# Designing a nanobody against an ArsR family regulator

The target was an ArsR family transcriptional regulator from Paracoccaceae, possibly a single domain of the full protein. The site spanned helices, strands and loops, mixing hydrophobic side chains with acidic and basic ones.

Target sequence: MDRDQTAPPRPGARFDPGGTSEAAMQAASFLKALAHEGRLEILCQLIDGERSVTELEERLQMPQSKVSQLLMRLRAERIVEARRDGRNVLYRIERPEIAEVIAVLRRSFCQV

Starting nanobody (VHH): EVQLVESGGGLVQAGGSLRLSCVASGIGANLFFMAWYRQPPGNERDWVATIYRDKTRYADSVKGRFTVSRDNAKNTLYLQMNSLEPEDTATYYCWDIIRDIWGQGTLVTVSS

Here is the predicted structure of the unmutated complex.
Amino acid sequence: MDRDQTAPPRPGARFDPGGTSEAAMQAASFLKALAHEGRLEILCQLIDGERSVTELEERLQMPQSKVSQLLMRLRAERIVEARRDGRNVLYRIERPEIAEVIAVLRRSFCQV
Amino acid sequence: EVQLVESGGGLVQAGGSLRLSCVASGIGANLFFMAWYRQPPGNERDWVATIYRDKTRYADSVKGRFTVSRDNAKNTLYLQMNSLEPEDTATYYCWDIIRDIWGQGTLVTVSS
Repeated sequence: MDRDQTAPPRPGARFDPGGTSEAAMQAASFLKALAHEGRLEILCQLIDGERSVTELEERLQMPQSKVSQLLMRLRAERIVEARRDGRNVLYRIERPEIAEVIAVLRRSFCQV
Repeated sequence: EVQLVESGGGLVQAGGSLRLSCVASGIGANLFFMAWYRQPPGNERDWVATIYRDKTRYADSVKGRFTVSRDNAKNTLYLQMNSLEPEDTATYYCWDIIRDIWGQGTLVTVSS
């Protein structure tokens, strides 16, 4: 169901690829980027707010170097982006559809 | 804990306008990732619009006529509906996507 379908609001909607091998490769790359506990933990912190590396360190109890490394990978995959806010750099999930996927995962596994 | 209350529905003639409000309250409430849905009489709930951070998406049937906005100071999400048609008749709901919390709805009736 690819044409006039708007994305349903509910988590778990079946992936409906555009029918090209390039689209499938992009979707697979995205899924591979999500298949990491540390990256998922960061993404769960970003679905309801923009956060600095310092905030992520505190909330996840991770060293700065590890947080930065995980963010670098997510940024390279265009899953997160950075925005300068004065002297701080704030990270956020780049696209709403990515945030929808993360919201599904959070509700399914972290029901509070 | 988090509660959503819609208001602003009512009877309006075709071509008219209405603005719906969705007030969020309770500890942890925010409007970071929200949607509007509507349920026409005797039908299933349909997606209308999503707002994530500063980004919005709309169903094709409402593009150009409906606008989502939010006022974080008032913890209120708005749906401005212009050029209303009888097909827009429905109960309108706001949805906190992250917390999976729905409001109770506000009825909009568009007469010809």

Every structure and binding outcome here came from computation rather than experiment. Residues are numbered sequentially along each chain, without an antibody numbering scheme.

At the start, the binder's CDR1 and CDR3 loops lay against target I47 and D48, with CDR3 also reaching target R107. CDR2 covered target R92, I93, P96, A99 and E100. Each trial mutated the best design so far, and only improvements were carried forward.

Trial 1. Our calculations indicated that Y52K disfavored complex formation relative to the starting design. The CDR2 tyrosine had rested against target I93, P96 and A99, while the lysine variant could not be placed reliably. A flexible, charged side chain was probably a poor match for that hydrophobic patch.

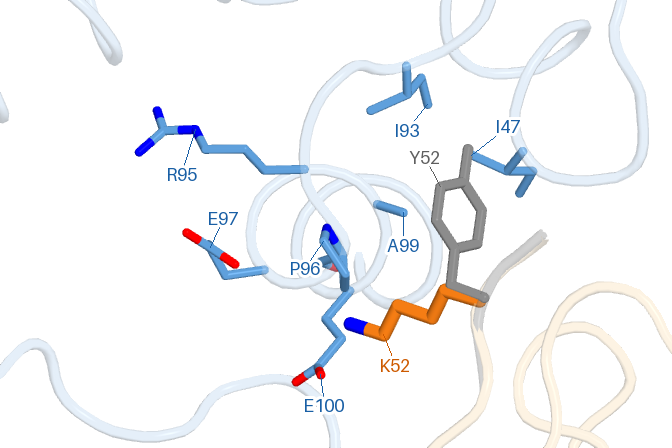
Y52K is overlaid on the earlier pose near target I93, P96 and A99, with the old side chain gray, the new one orange and target residues blue. The close-ups each come from a single predicted structure, whose polar contacts are dashed; the discussion ignores those that don't recur across predictions.

Trial 2. R53L was expected to weaken binding. This CDR2 arginine had leaned on target R92 despite their shared positive charge. Leucine removed the like-charge pairing but yielded no dependable pose, perhaps because a purely hydrophobic group did not suit such polar surroundings.

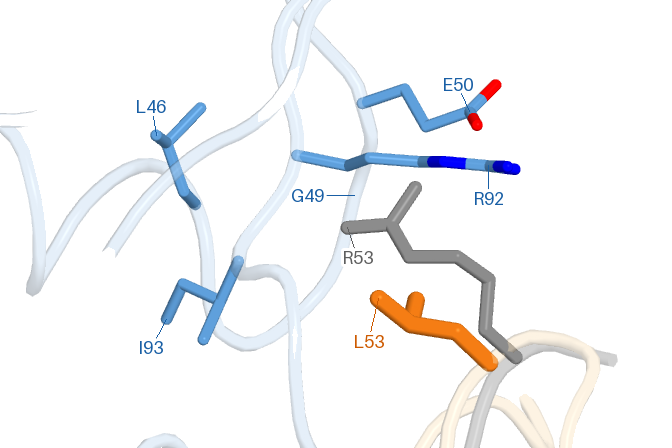
R53L is overlaid on the earlier pose near target E50, R92 and I93.

Trial 3. F33V+Y52H on the binder sent predicted binding down. F33 in CDR1 had contacted target A99 and E100, adjoining the patch covered by binder Y52. The variant's placement was uncertain. Reduced hydrophobic coverage was a plausible cause, though the two mutations could not be judged separately.

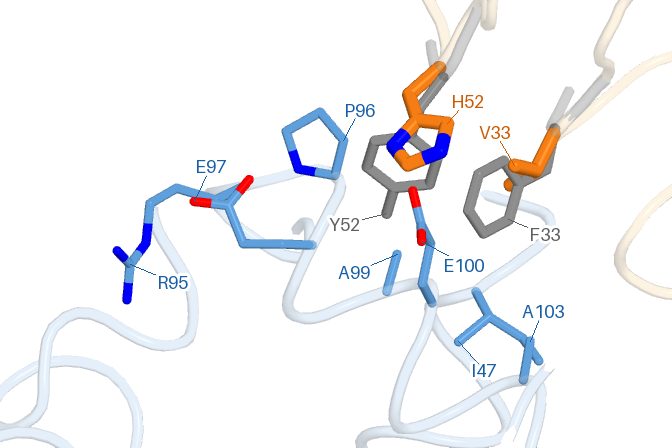
F33V+Y52H is overlaid on the earlier pose near target P96, A99 and E100.

Trial 4. For binding to the target, R57I+I98A was predicted to be beneficial, and both mutations were kept. In CDR2, position 57 traded a salt bridge with target E100 for a glancing contact with target P96. In CDR3, the smaller A98 still met target I47 and D48. Binder N30 gained a hydrogen bond to the target's D48 backbone and binder F32 reached target E50, while binder I97 lost its backbone hydrogen bond to target R107. Trimming position 98 may have let CDR1 settle closer, but neither mutation was tested alone.

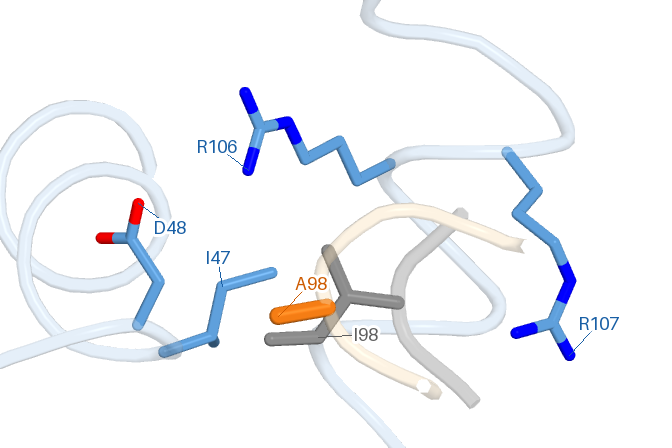
I98A is shown with target I47, D48, R106 and R107.

Trial 5. The R53Q variant was assessed next, and its computed binding was stronger than that of the best design so far, so it was carried forward. By now, binder R53 had a salt bridge to target E81 and hydrogen bonds to the target backbone at I93 and E94, but still sat near target R92. Glutamine instead hydrogen-bonded to target E50 and R92. Binder D54 gained a salt bridge with target R92, and binder K55 gained one with target E81, though it also approached R92's like charge. Given the leucine result, the benefit probably came from dropping the charge while staying polar.

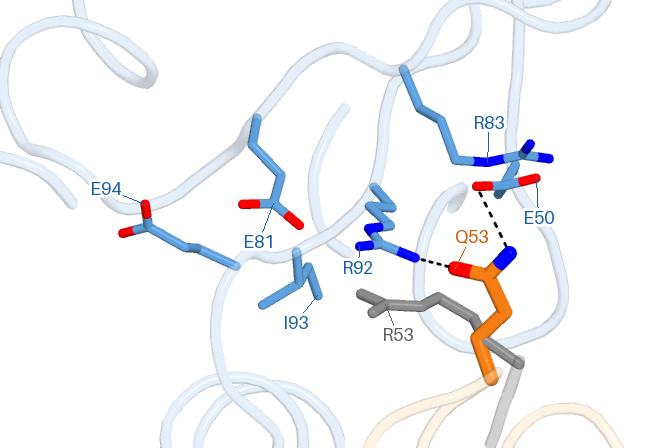
R53Q is shown with target E50, E81 and R92.

Trial 6. I'd call K55Y+A98Y+D100Q a predicted loser for binding, by a wide margin. K55 in CDR2 had paired with target E81, hydrogen-bonded to the target's E94 backbone and touched its P96. In CDR3, A98 had met target I47, D48 and R106, and D100 had rested on target R107. No reliable pose emerged, so the lost charges and added bulk were only suspects.

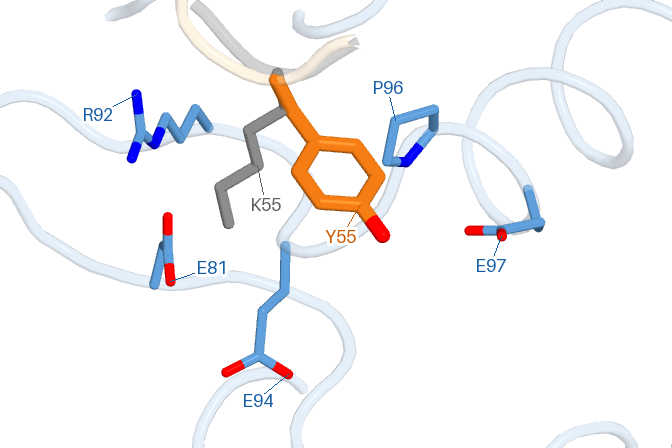
K55Y is overlaid on the earlier pose near target E81, E94 and P96.

Trial 7. Our calculations indicated that F32A+F33L+I97V favored complex formation, and all three were retained. Binder F32 had spanned target I47 through E50, whereas alanine touched only D48. Binder L33 kept target A99 and E100 but let go of I47. Position 97 in CDR3 went from grazing target A103 and R107 to making a backbone hydrogen bond with R107. The pose shifted: binder N30 settled against target D48, and binder Q53 exchanged its hydrogen bonds for contact with target G49. The smaller side chains may together have allowed a better overall fit.

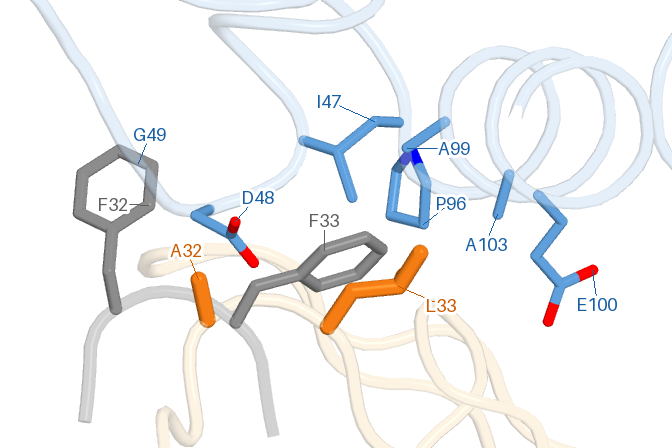
F32A+F33L is shown with target I47, D48, G49, A99 and E100.

Trial 8. A32G+L33I+A98S was expected to weaken binding sharply. Binder A32 had touched target D48, binder L33 had covered target A99 and E100, and binder A98 had skimmed the surface around target I47. The variant had no trustworthy pose to explain the drop. Glycine's flexibility, isoleucine's branching near the backbone or serine's polarity could each have contributed.

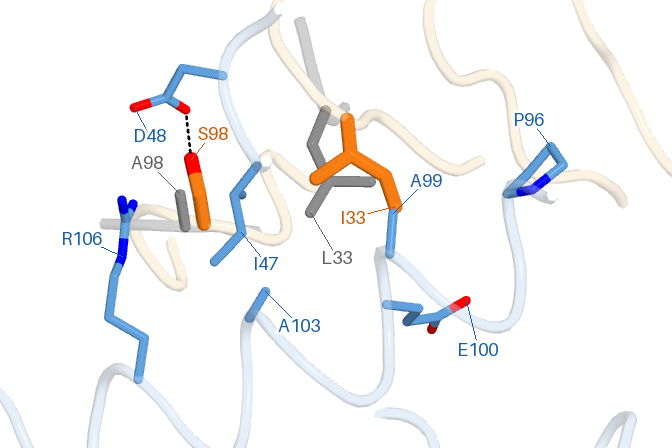
L33I+A98S is shown with target I47, D48, A99 and E100.

Trial 9. V97I+A98I on the binder sent modelled binding far down. Binder I97 kept the backbone hydrogen bond to target R107 and added contact with target E100, while binder I98 pressed against target I47 and D48. However, target D48 lost both its backbone hydrogen bond with binder N30 and its salt bridge with binder R99. The extra bulk seemed to displace more valuable polar contacts.

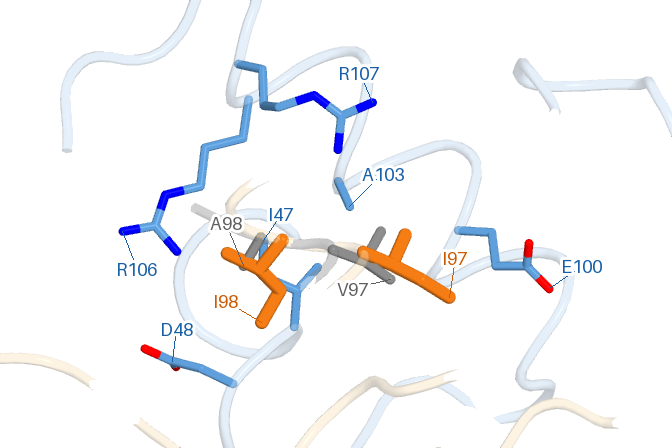
V97I+A98I is shown with target I47, D48, E100 and R107.

Trial 10. For binding to the target, L31I was computed to be inconsequential, and leucine stayed. Neither side chain at this CDR1 position made steady contact with the target, which probably explained the indifference.

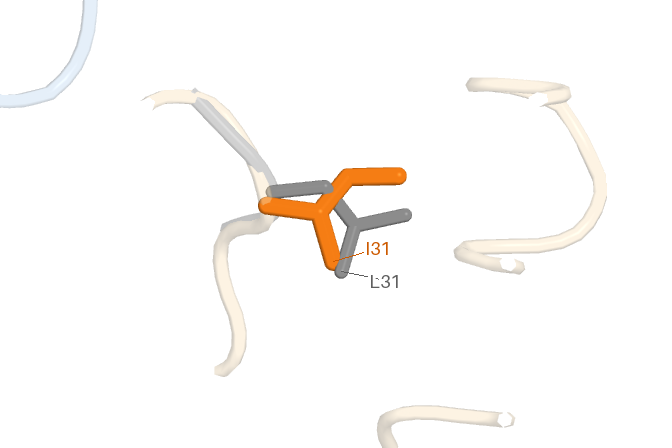
L31I is shown with no target residue close enough to draw.

Trial 11. The I57R+A98I variant had much weaker predicted binding than the best design so far. Binder I57 had lain against target P96 and E97, and arginine made a salt bridge with that glutamate instead. Binder I98 again met target I47 and D48, and binder N30 again lost its packing against D48. That recurrence suggested crowding by position 98, although the arginine could have shared the blame.

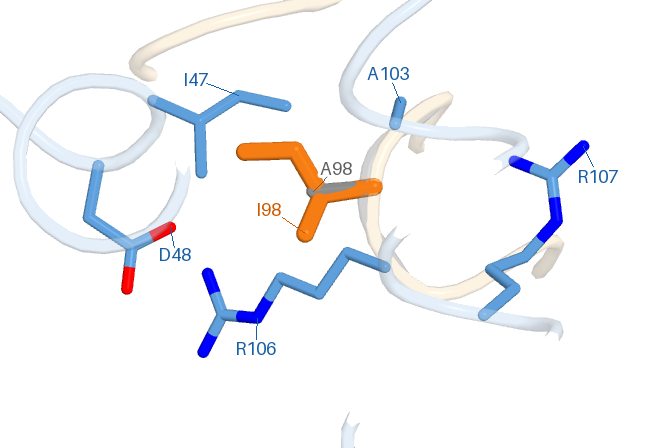
A98I is shown with target I47, D48 and R106.

Trial 12. I'd call K55F+D100Q a heavy loser for modelled binding. Phenylalanine could not reproduce binder K55's salt bridge to target E81, and glutamine removed a negative charge beside target R107. The complex could not be modelled with confidence. Both positions had also changed in trial 6, suggesting that at least one of these charges mattered.

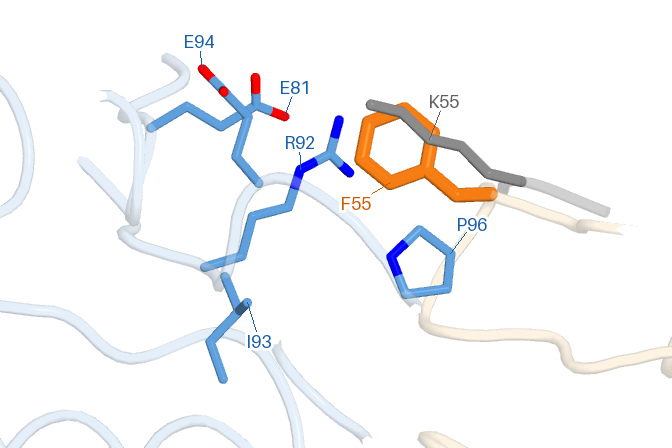
K55F is shown with target E81, R92, E94 and P96.

Trial 13. Our calculations indicated that T50I+Y52W strongly disfavored complex formation. T50 in CDR2 had hydrogen-bonded to target E100. Binder Y52 had hydrogen-bonded to the target backbone at L46 and I93 while nestling among target I47, I93, P96 and A99. No convincing pose was found. Both mutations removed a hydroxyl, and tryptophan may also have been too large.

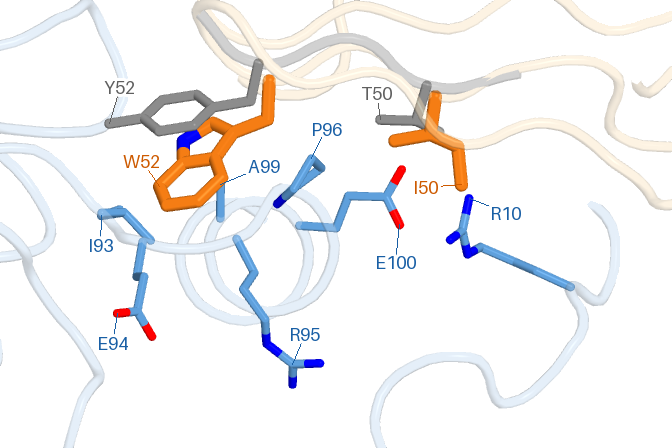
T50I+Y52W is overlaid on the earlier pose near target I93, P96, A99 and E100.

Trial 14. A98R was expected to weaken binding. Where alanine had only brushed the target, arginine lay against target I47 and formed a salt bridge with D48, but also approached the target's positive R106. Meanwhile, target D48 lost its salt bridge with binder R99 and its packing with binder N30. The new charge pair apparently just replaced an existing one, while adding repulsion and bulk.

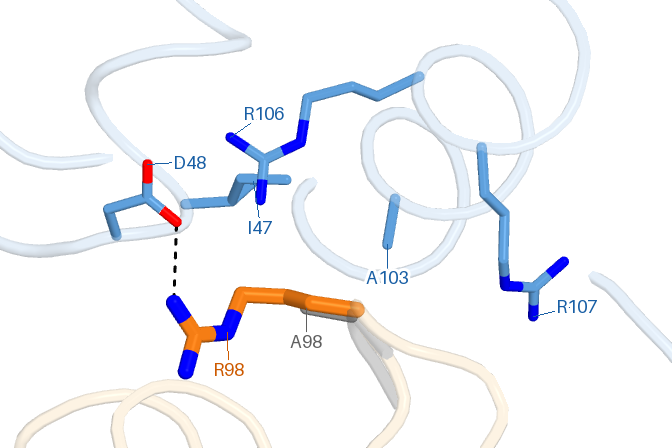
A98R is shown with target I47, D48 and R106.

Trial 15. A98W+R99K+D100K on the binder sent predicted binding steeply down. Tryptophan spread across target I47, I102, A103, R106 and C110, and the binder's framework gained contacts with target T6 and A7. But binder K99 lacked the salt bridge to target D48, and binder K100 put a positive residue against target R107. Binder V97 lost its hydrogen bond, and binder L33 and Q53 parted from target E100 and G49, respectively. The new packing seemingly could not repay those losses.

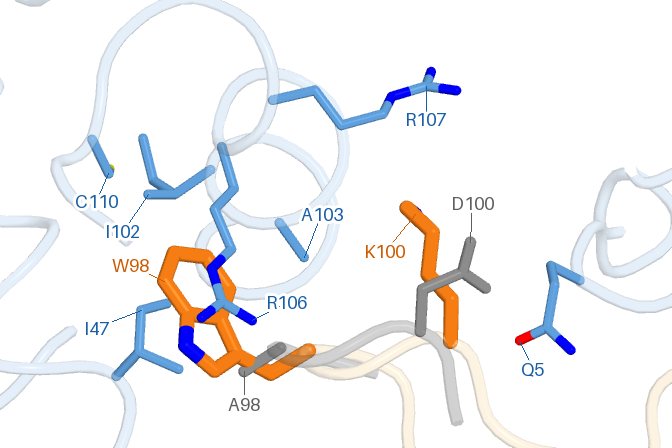
A98W+D100K is shown with target I47, I102, R106, R107 and C110.

Trial 16. For binding to the target, L33R+T50I+Y52V was predicted to be very harmful. The original residues had together covered the area around target P96, A99 and E100, and the variant found no credible placement. Likely causes included a charge beside a hydrophobic patch and the loss of two hydroxyls and an aromatic ring.

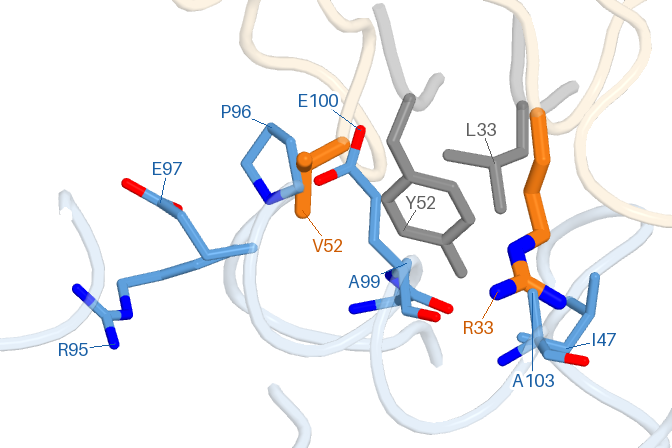
L33R+Y52V is overlaid on the earlier pose near target I47, P96, A99 and E100.

Trial 17. I'd call N30H+A32F+A98I a big loser for computed binding. Binder F32 reached target D48 and G49, and binder I98 met target I47 and D48. But histidine made no lasting contact where N30 had hydrogen-bonded to the target's D48 backbone. Binder R99 also lost its salt bridge, and binder Q53 left target G49. Larger residues again appeared to disrupt the contacts around this target loop.

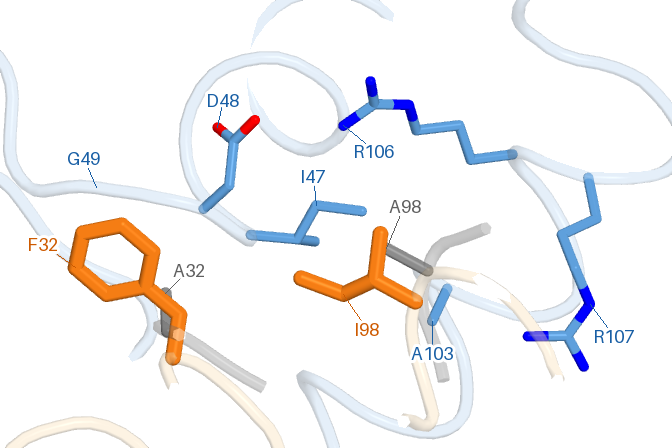
A32F+A98I is shown with target I47, D48 and G49.

The best design overall came from trial 7 and carried F32A+F33L+R53Q+R57I+I97V+I98A. Its predicted binding was far better than the starting design's, with moderate confidence in the modelled interface.

Final sequence: EVQLVESGGGLVQAGGSLRLSCVASGIGANLALMAWYRQPPGNERDWVATIYQDKTIYADSVKGRFTVSRDNAKNTLYLQMNSLEPEDTATYYCWDVARDIWGQGTLVTVSS

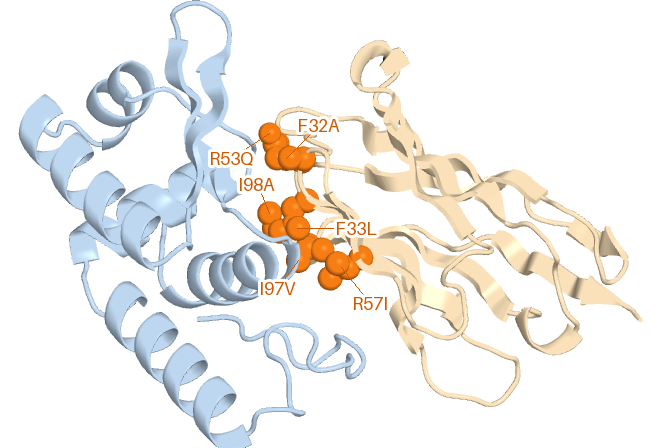
The final complex is shown with the target pale blue, the binder pale orange and the side chains that differ from the start as orange spheres.

For this target, the predictions favored a CDR2 built around tyrosine at 52, its ring on the patch formed by target I47, I93, P96 and A99 and its hydrogen bonds reaching the target backbone. Around it, the preferred design placed a hydroxyl at binder 50 for target E100, a neutral polar residue at 53, an acid at 54 for target R92 and a lysine at 55 for target E81. Binder L33 and I57 added aliphatic packing. Target D48 was held by binder N30 and R99, with alanines nearby at binder 32 and 98, while binder V97 and D100 met target R107. Most of these preferences rested on grouped mutations or contacts alone.

The predictions argued against replacing binder Y52, putting leucine or arginine at 53, removing the charges at 55 and 100 together, or enlarging position 98. They favored preserving the polar contacts around target D48 over adding packing at their expense.